Interviewer: A lone tryptophan marks this site on the CLIC N-terminal domain-containing protein from Chromadorea.

The target sequence is: MADDYQVSQQYENGHHHDSENGTYKPLLELYVKASGIDSKRIGACLFCQEFWMELYALYEIGLVRVEVKTVNINSEAFKRNFLGAQPPIMIEQEKNATYTDNREIEGRIFHLAKEFQVPLFEKDQVVEKKIESLYRNFKLFVRAKAEYDKEKAQSTSMDDLPAQIKSTYNKVVEQLATIDQ

The starting minibinder, 65 residues with three helices, is: MSLKEIFKELYKKFYEKVFKKLGVKPIEDKEDLDEEIEELEKEIEKGNKRFFRRFVYFLKRFKKS

A model of the two together, with the target as the first chain:
Amino acid sequence: MADDYQVSQQYENGHHHDSENGTYKPLLELYVKASGIDSKRIGACLFCQEFWMELYALYEIGLVRVEVKTVNINSEAFKRNFLGAQPPIMIEQEKNATYTDNREIEGRIFHLAKEFQVPLFEKDQVVEKKIESLYRNFKLFVRAKAEYDKEKAQSTSMDDLPAQIKSTYNKVVEQLATIDQ
Amino acid sequence: MSLKEIFKELYKKFYEKVFKKLGVKPIEDKEDLDEEIEELEKEIEKGNKRFFRRFVYFLKRFKKS
């Protein structure tokens, strides 16, 4: 089984249980899609990269041990071992738990942060308003284009969209360009 | 600029500020990236705004030097 996966990164801080202080750090294994051109590189899966970063944040503040393994989703070993599940896959073997749904993976990660009262992210009302506005405008654009394409029975190029739909798109572009300012 | 181009620019920002510091190499497979962007759009349409929240907060976390 170890020869079917490649360890891309391993984040350990301390070893097993620290018997003196008794603080248990769960080991979280994240299986991520490998690049199609190099099985040792992380692939393009944005959720795999997001969860890698979230687990690293938990490791950095001392809550967990992390092992990241790249998998080739087309290999027979992966197909045999995970029976159709797709990366990202998180395993917490000490609890005999496998998380294959993105919401379940994030839920476990944030539960760990909350349980130890260490905020993974400090809530910022300016940021939350930006997120809500961006999300609302993105959904408006996607829904408007989908309805327009359904009415036209074709996928419309961006250049040919009605001005109202283009305006929503342009707002999303502007929000994304400035989101980290 | 198309929506895929927007998300590719978003990924580039994320890579430069976060993944590069973790030793992650850039995504080189264009078709693989296109597929992942399509999956992201489906998740956002389902009401999942966690990607935007995570992206913004992680950019802020790694923005400071």
């Amino acid at each position: 089984m170890a020869d079917d996966y490649q360890v891309s990164q391993q984040y350990e801080n301390g070893h097993h249980h620290d018997s003196e202080n008794g603080t248990y750090k769960p080991l979280l294994e994240l299986y991520v899609k490998a690049s199609g051109i190099d099985s040792k590189r992380i692939g393009a899966c944005l959720f795999c990269q997001e969860f890698w970063m979230e687990l690293y944040a938990l490791y950095e503040i001392g809550l967990v041990r992390v092992e990241v393994k790249t998998v080739n989703i087309n290999s027979e070993a992966f197909k045999r071992n995970f029976l159709g599940a797709q990366p990202p896959i998180m395993i917490e073997q000490e609890k005999n738990a496998t998380y294959t749904d993105n919401r379940e993976i994030e839920g476990r990660i944030f539960h760990l942060a909350k349980e130890f009262q260490v905020p993974l992210f400090e809530k910022d009302q300016v940021v939350e308003k930006k997120i809500e506005s961006l999300y609302r405008n993105f959904k408006l654009f996607v829904r408007a284009k989908a309805e327009y394409d359904k009415e036209k029975a074709q996928s419309t190029s961006m250049d040919d969209l009605p001005a109202q739909i283009k305006s929503t798109y342009n707002k999303v572009v502007e929000q994304l360009a400035t989101i980290d300012q | 600029m198309s929506l895929k181009e927007i998300f590719k620019e978003l990924y580039k920002k994320f890579y430069e500020k976060v993944f590069k510091k973790l030793g992650v190499k850039p995504i080189e497979d264009k078709e693989d990236l296109d597929e992942e962007i399509e999956e992201l759009e489906k998740e956002i349409e389902k009401g999942n705004k966690r990607f935007f929240r995570r992206f913004v907060y992680f950019l802020k976390r790694f923005k400071k030097s």

What kind of evidence do we have?

Designer: Every structure and binding change here is a computational prediction, not an observation. Each trial mutates the binder and is compared with the incumbent, the best design so far.

Interviewer: What does R50M/R53L do in helix 3?

Designer: It gives a predicted loss. Binder Arg50 and Arg53 form salt bridges with target Glu106 and Glu128, which neutral replacements cannot keep. That may be the cause, but the variant has no reliable modelled placement.

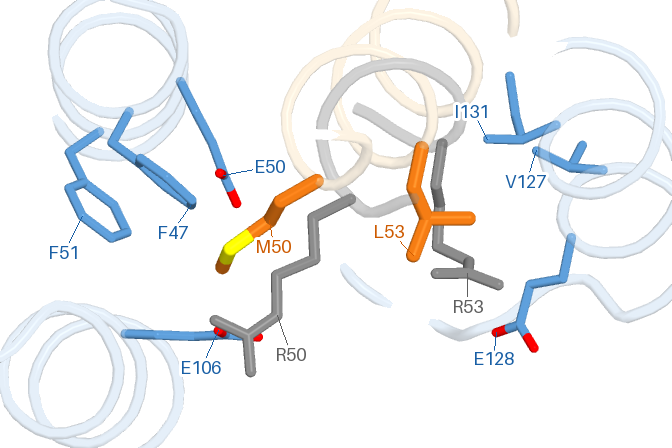
R50M/R53L near target Glu106 and Glu128, with old side chains gray, new ones orange and target residues blue. Here and below, any dashes link polar atoms that lie close in one sampled model; the text counts only contacts that most of the models share.

Interviewer: And F58V, farther along that helix?

Designer: Predicted binding is essentially unchanged, so the incumbent stays. Valine keeps the contact with target Met53 but loses Phe121, suggesting the full ring is dispensable.

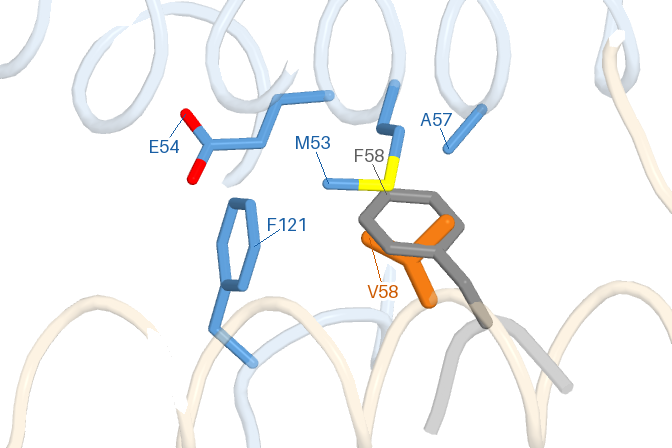
F58V beside target Met53 and Phe121.

Interviewer: What about F52S/R54Q?

Designer: The pair is computed to be unfavorable. Binder Phe52 rests against target Leu134, Tyr135 and Phe138, while binder Arg54 pairs with target Glu50, Glu54 and Glu106. The new contacts are uncertain, but removing either hydrophobic bulk or positive charge could hurt.

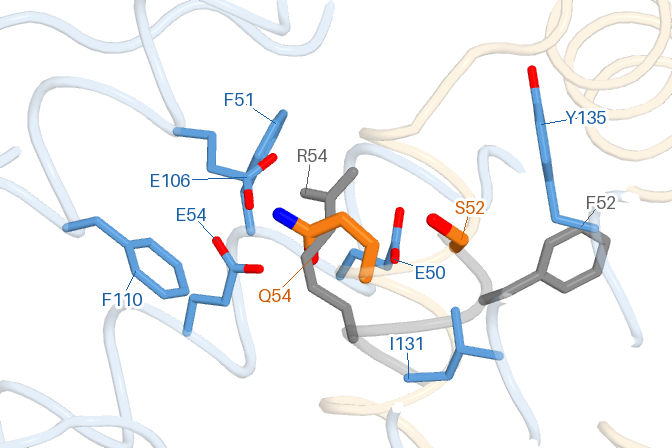
F52S/R54Q overlaid on the earlier pose, near target Glu50, Glu54, Glu106 and Tyr135.

Interviewer: How does I27K/Y57E fare?

Designer: It brings a predicted loss, with no dependable pose. The binder's loop residue Ile27 touches target Gly43 and Ala44. Binder Tyr57 lies against target Phe121, Val127 and Ile131 and hydrogen-bonds to Glu128. Glutamate probably suits that greasy, acid-edged patch poorly, though neither mutation is isolated.

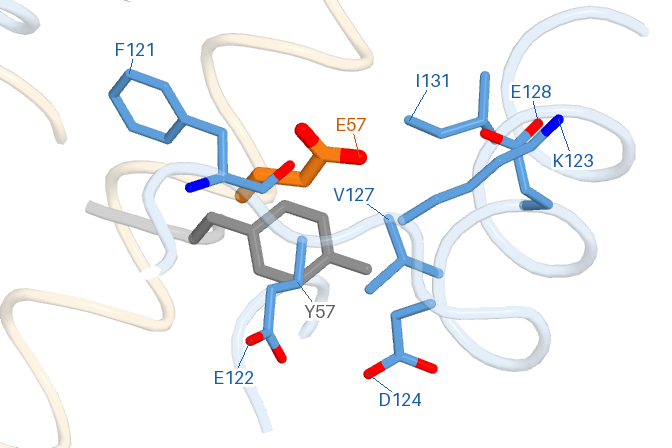
Y57E among target Phe121, Val127, Glu128 and Ile131.

Interviewer: And K49D, at the start of helix 3?

Designer: Reversing that charge is computed to be unfavorable. Binder Lys49 forms a salt bridge with target Glu132 and leans on Tyr135. Aspartate would plausibly repel the glutamate, although its placement is unresolved.

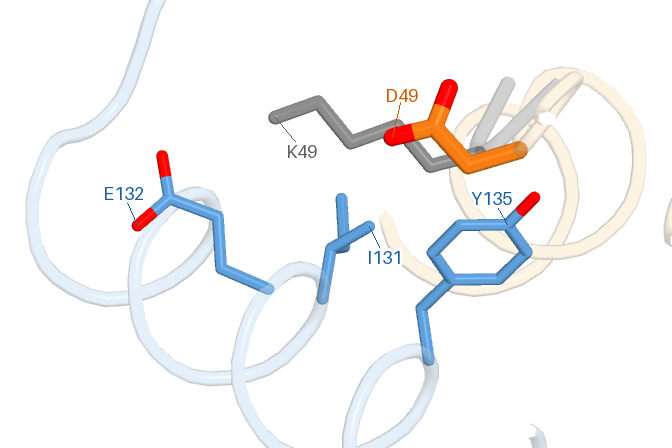
K49D beside target Glu132 and Tyr135.

Interviewer: What happens with F52R/R54N?

Designer: A predicted loss follows, again without a trustworthy pose. Arginine brings charge to a position facing hydrophobic target residues, and asparagine cannot form salt bridges with the glutamate cluster. Either could be responsible.

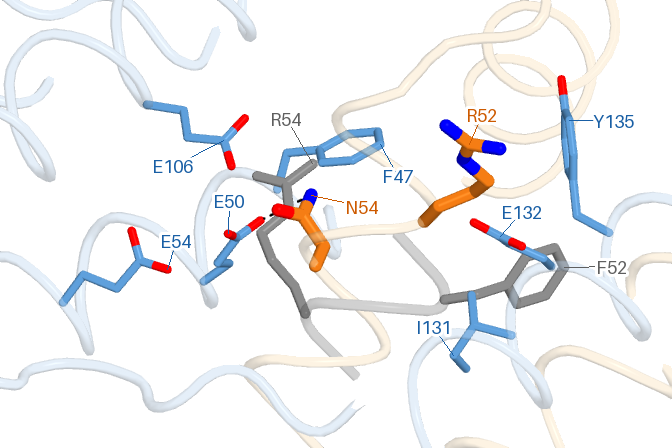
F52R/R54N near target Glu50, Glu54, Glu106 and Tyr135.

Interviewer: What of K13V/I27H?

Designer: It is computed to be roughly neutral and is not kept. In helix 1, valine trades the lysine's salt bridge to target Asp180 for packing against Leu176. In the loop, histidine retains target Ala44 but lets go of Gly43.

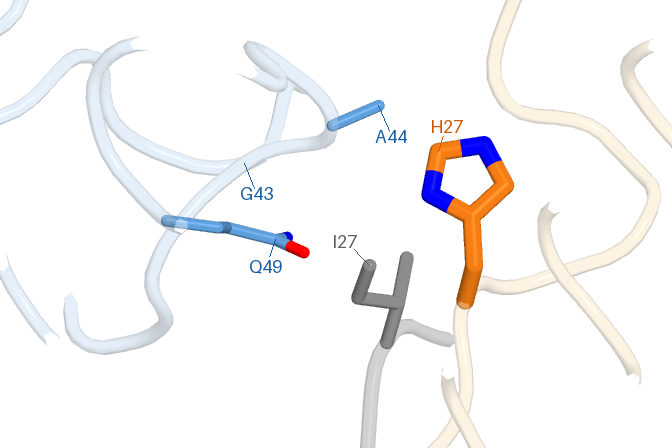
I27H beside target Gly43 and Ala44.

Interviewer: How about I27K/E36F?

Designer: That is a large predicted gain, and it becomes the incumbent. Binder Lys27 hydrogen-bonds to the backbone of target Gly43, where isoleucine only packs. In helix 2, the old glutamate touches target Ala44 and Cys45, whereas phenylalanine reaches Ala44, Leu46 and Gln49. A ring plausibly suits this largely nonpolar surface better than an acid.

The pose also shifts, moving binder Leu3 from target Phe138 to Lys145 and Tyr148. Neither mutation earns sole credit, but the presence of I27K here points to Y57E in the earlier loss.

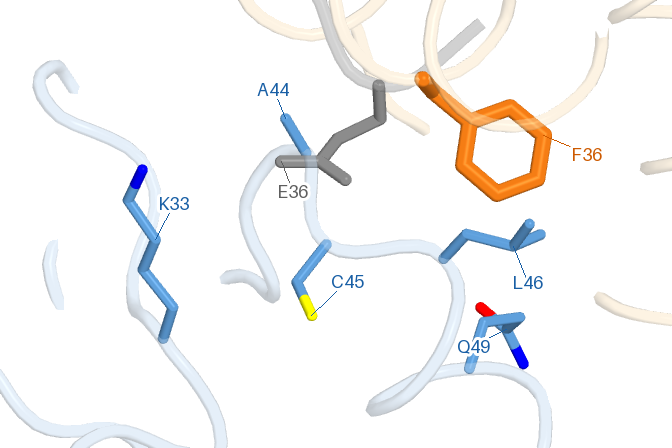
E36F beside target Ala44, Leu46 and Gln49.

Interviewer: From there, what does D29Y/F51Y do?

Designer: It is computed to be strongly unfavorable. The binder's loop residue Asp29 sits against target Ile37, which tyrosine only grazes. In helix 3, Tyr51 keeps the phenylalanine's contacts with target Leu46 and Met53, loses Glu50 and hydrogen-bonds to Gln49. This trial alone cannot separate the two effects.

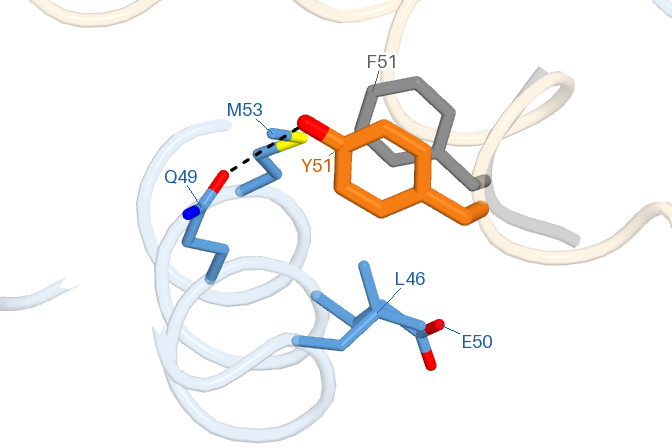
F51Y among target Leu46, Gln49, Glu50 and Met53.

Interviewer: And E39D, in helix 2?

Designer: The predicted loss is large. Both acids touch target Leu46, but only glutamate hydrogen-bonds to its backbone. Aspartate has the same charge and is one carbon shorter, so reach seems to matter.

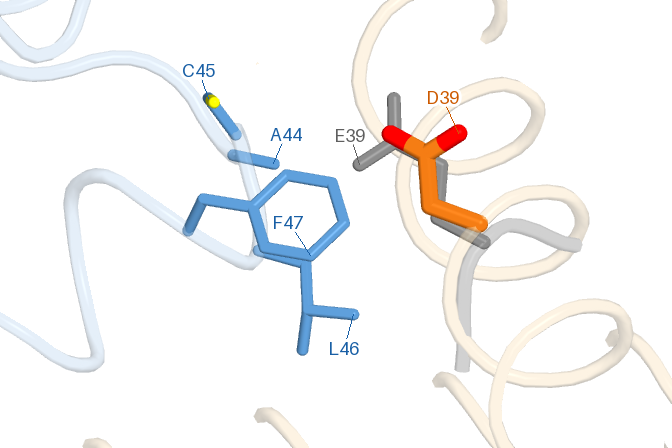
E39D beside target Cys45, Leu46 and Phe47.

Interviewer: Where does D29Y/L59Y land?

Designer: It comes out as a large predicted loss. Binder Tyr29 leaves target Ile37 and finds no lasting partner. In helix 3, Leu59 touches target Ile179, while tyrosine meets Asp180 instead, possibly sacrificing a good hydrophobic match.

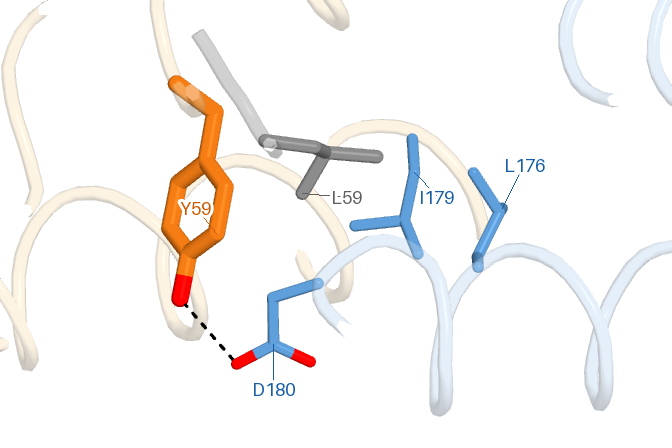
L59Y near target Leu176, Ile179 and Asp180.

Interviewer: And D29Y/F36Y?

Designer: This too is computed to be strongly unfavorable. Binder Tyr36 keeps the phenylalanine's partners, while Tyr29 moves from target Ile37 to Arg41. Suspicion falls on the recurring D29Y, though the added hydroxyl at position 36 is not cleared.

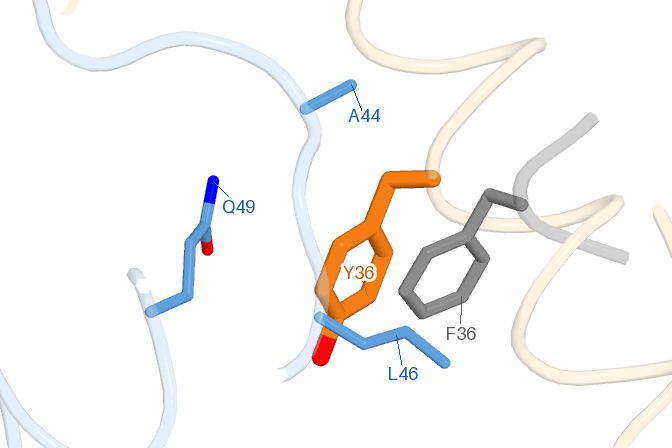
F36Y beside target Ala44, Leu46 and Gln49.

Interviewer: What does K13E do?

Designer: It produces a large predicted loss. In this incumbent, Lys13 lies against target Val173 and Leu176, and glutamate keeps only Leu176. Since valine is tolerated in the earlier pair, negative charge near target Asp180 may be the trouble, but the contacts alone do not explain so large a drop.

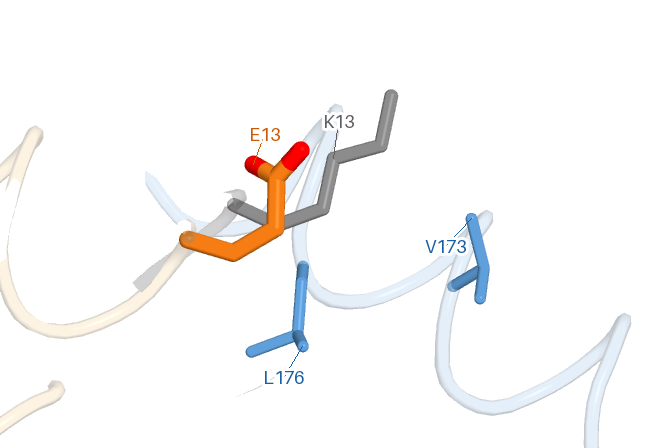
K13E beside target Val173 and Leu176.

Interviewer: How does K49F fare?

Designer: It is computed to be highly unfavorable. The ring extends the lysine's contact with target Tyr135 to Leu134 and Phe138, but the salt bridge to Glu132 disappears. Together with K49D, this suggests that positive charge matters more here than added packing.

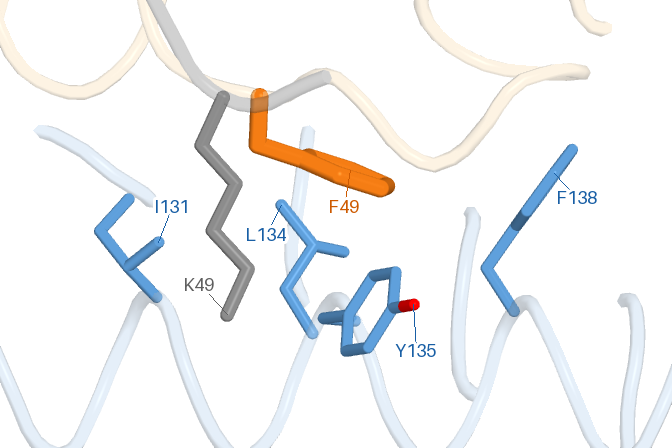
K49F near target Leu134, Tyr135 and Phe138, with the old binder overlaid on the new pose.

Interviewer: What about F51Y alone?

Designer: It yields a predicted gain and joins the incumbent. The ring still contacts target Leu46, Glu50 and Met53, and a hydrogen bond to Gln49 replaces a backbone one to Glu50. The hydroxyl probably finds a polar partner without costing packing, though helix 1 contacts also rearrange. This further implicates D29Y in their joint loss.

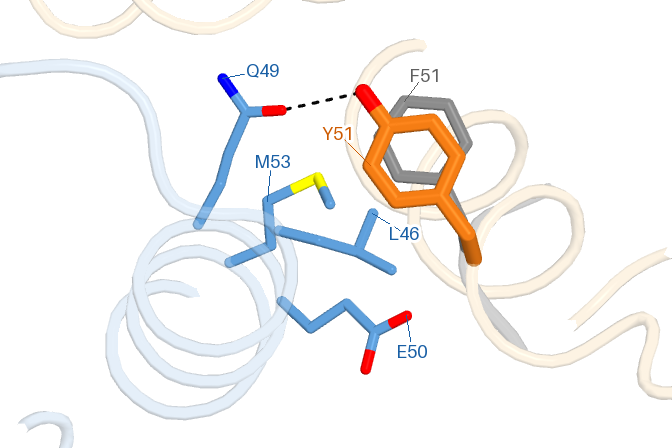
F51Y beside target Leu46, Gln49, Glu50 and Met53.

Interviewer: And E43K/K60R?

Designer: The result is a large predicted loss. In helix 2, position 43 moves from target Phe47 to Leu46. Binder Arg60 keeps the lysine's contact with target Val127 and gains a salt bridge to Asp124, but approaches the target's positive Lys130. The whole pose shifts as well, so the cause is unclear.

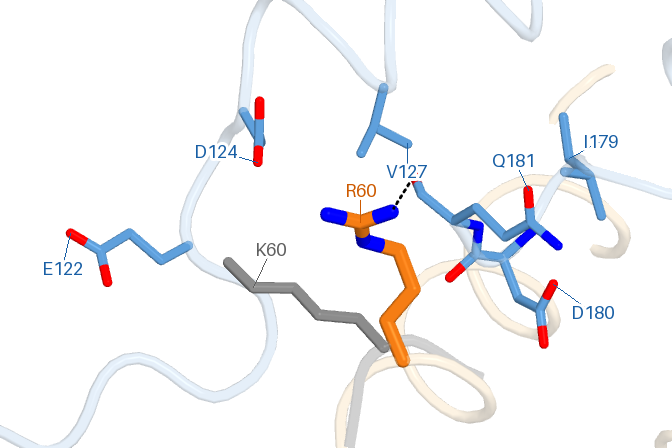
K60R near target Asp124, Val127, Asp180 and Gln181.

Interviewer: Which design is best overall?

Designer: The one carrying I27K/E36F/F51Y, a large predicted gain over the start, with a confidently modelled interface.

Its sequence is: MSLKEIFKELYKKFYEKVFKKLGVKPKEDKEDLDEFIEELEKEIEKGNKRYFRRFVYFLKRFKKS

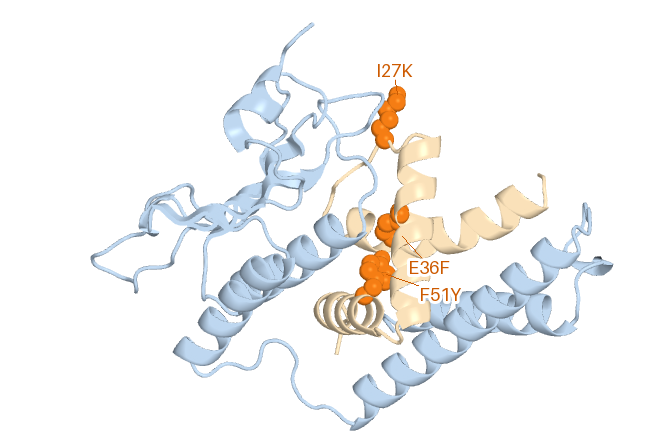
The final complex, with the target pale blue, the binder pale orange and the I27K/E36F/F51Y side chains as orange spheres.

Interviewer: What does this target want from a binder?

Designer: The predictions favor aromatic rings around target Leu46: binder Phe36, introduced together with Lys27, and Tyr51, which also bonds to target Gln49. They favor glutamate's reach at binder position 39 and a positive side chain at 49, facing target Glu132.

On the weaker evidence of paired mutations, they support keeping binder Phe52 and Tyr57 against hydrophobic patches, and arginines at 50, 53 and 54 against the target's glutamates. Binder position 58 tolerates a smaller hydrophobic residue. They disfavor acids at binder positions 13 and 49, trading the Lys49 salt bridge for a ring, and probably tyrosine at 29.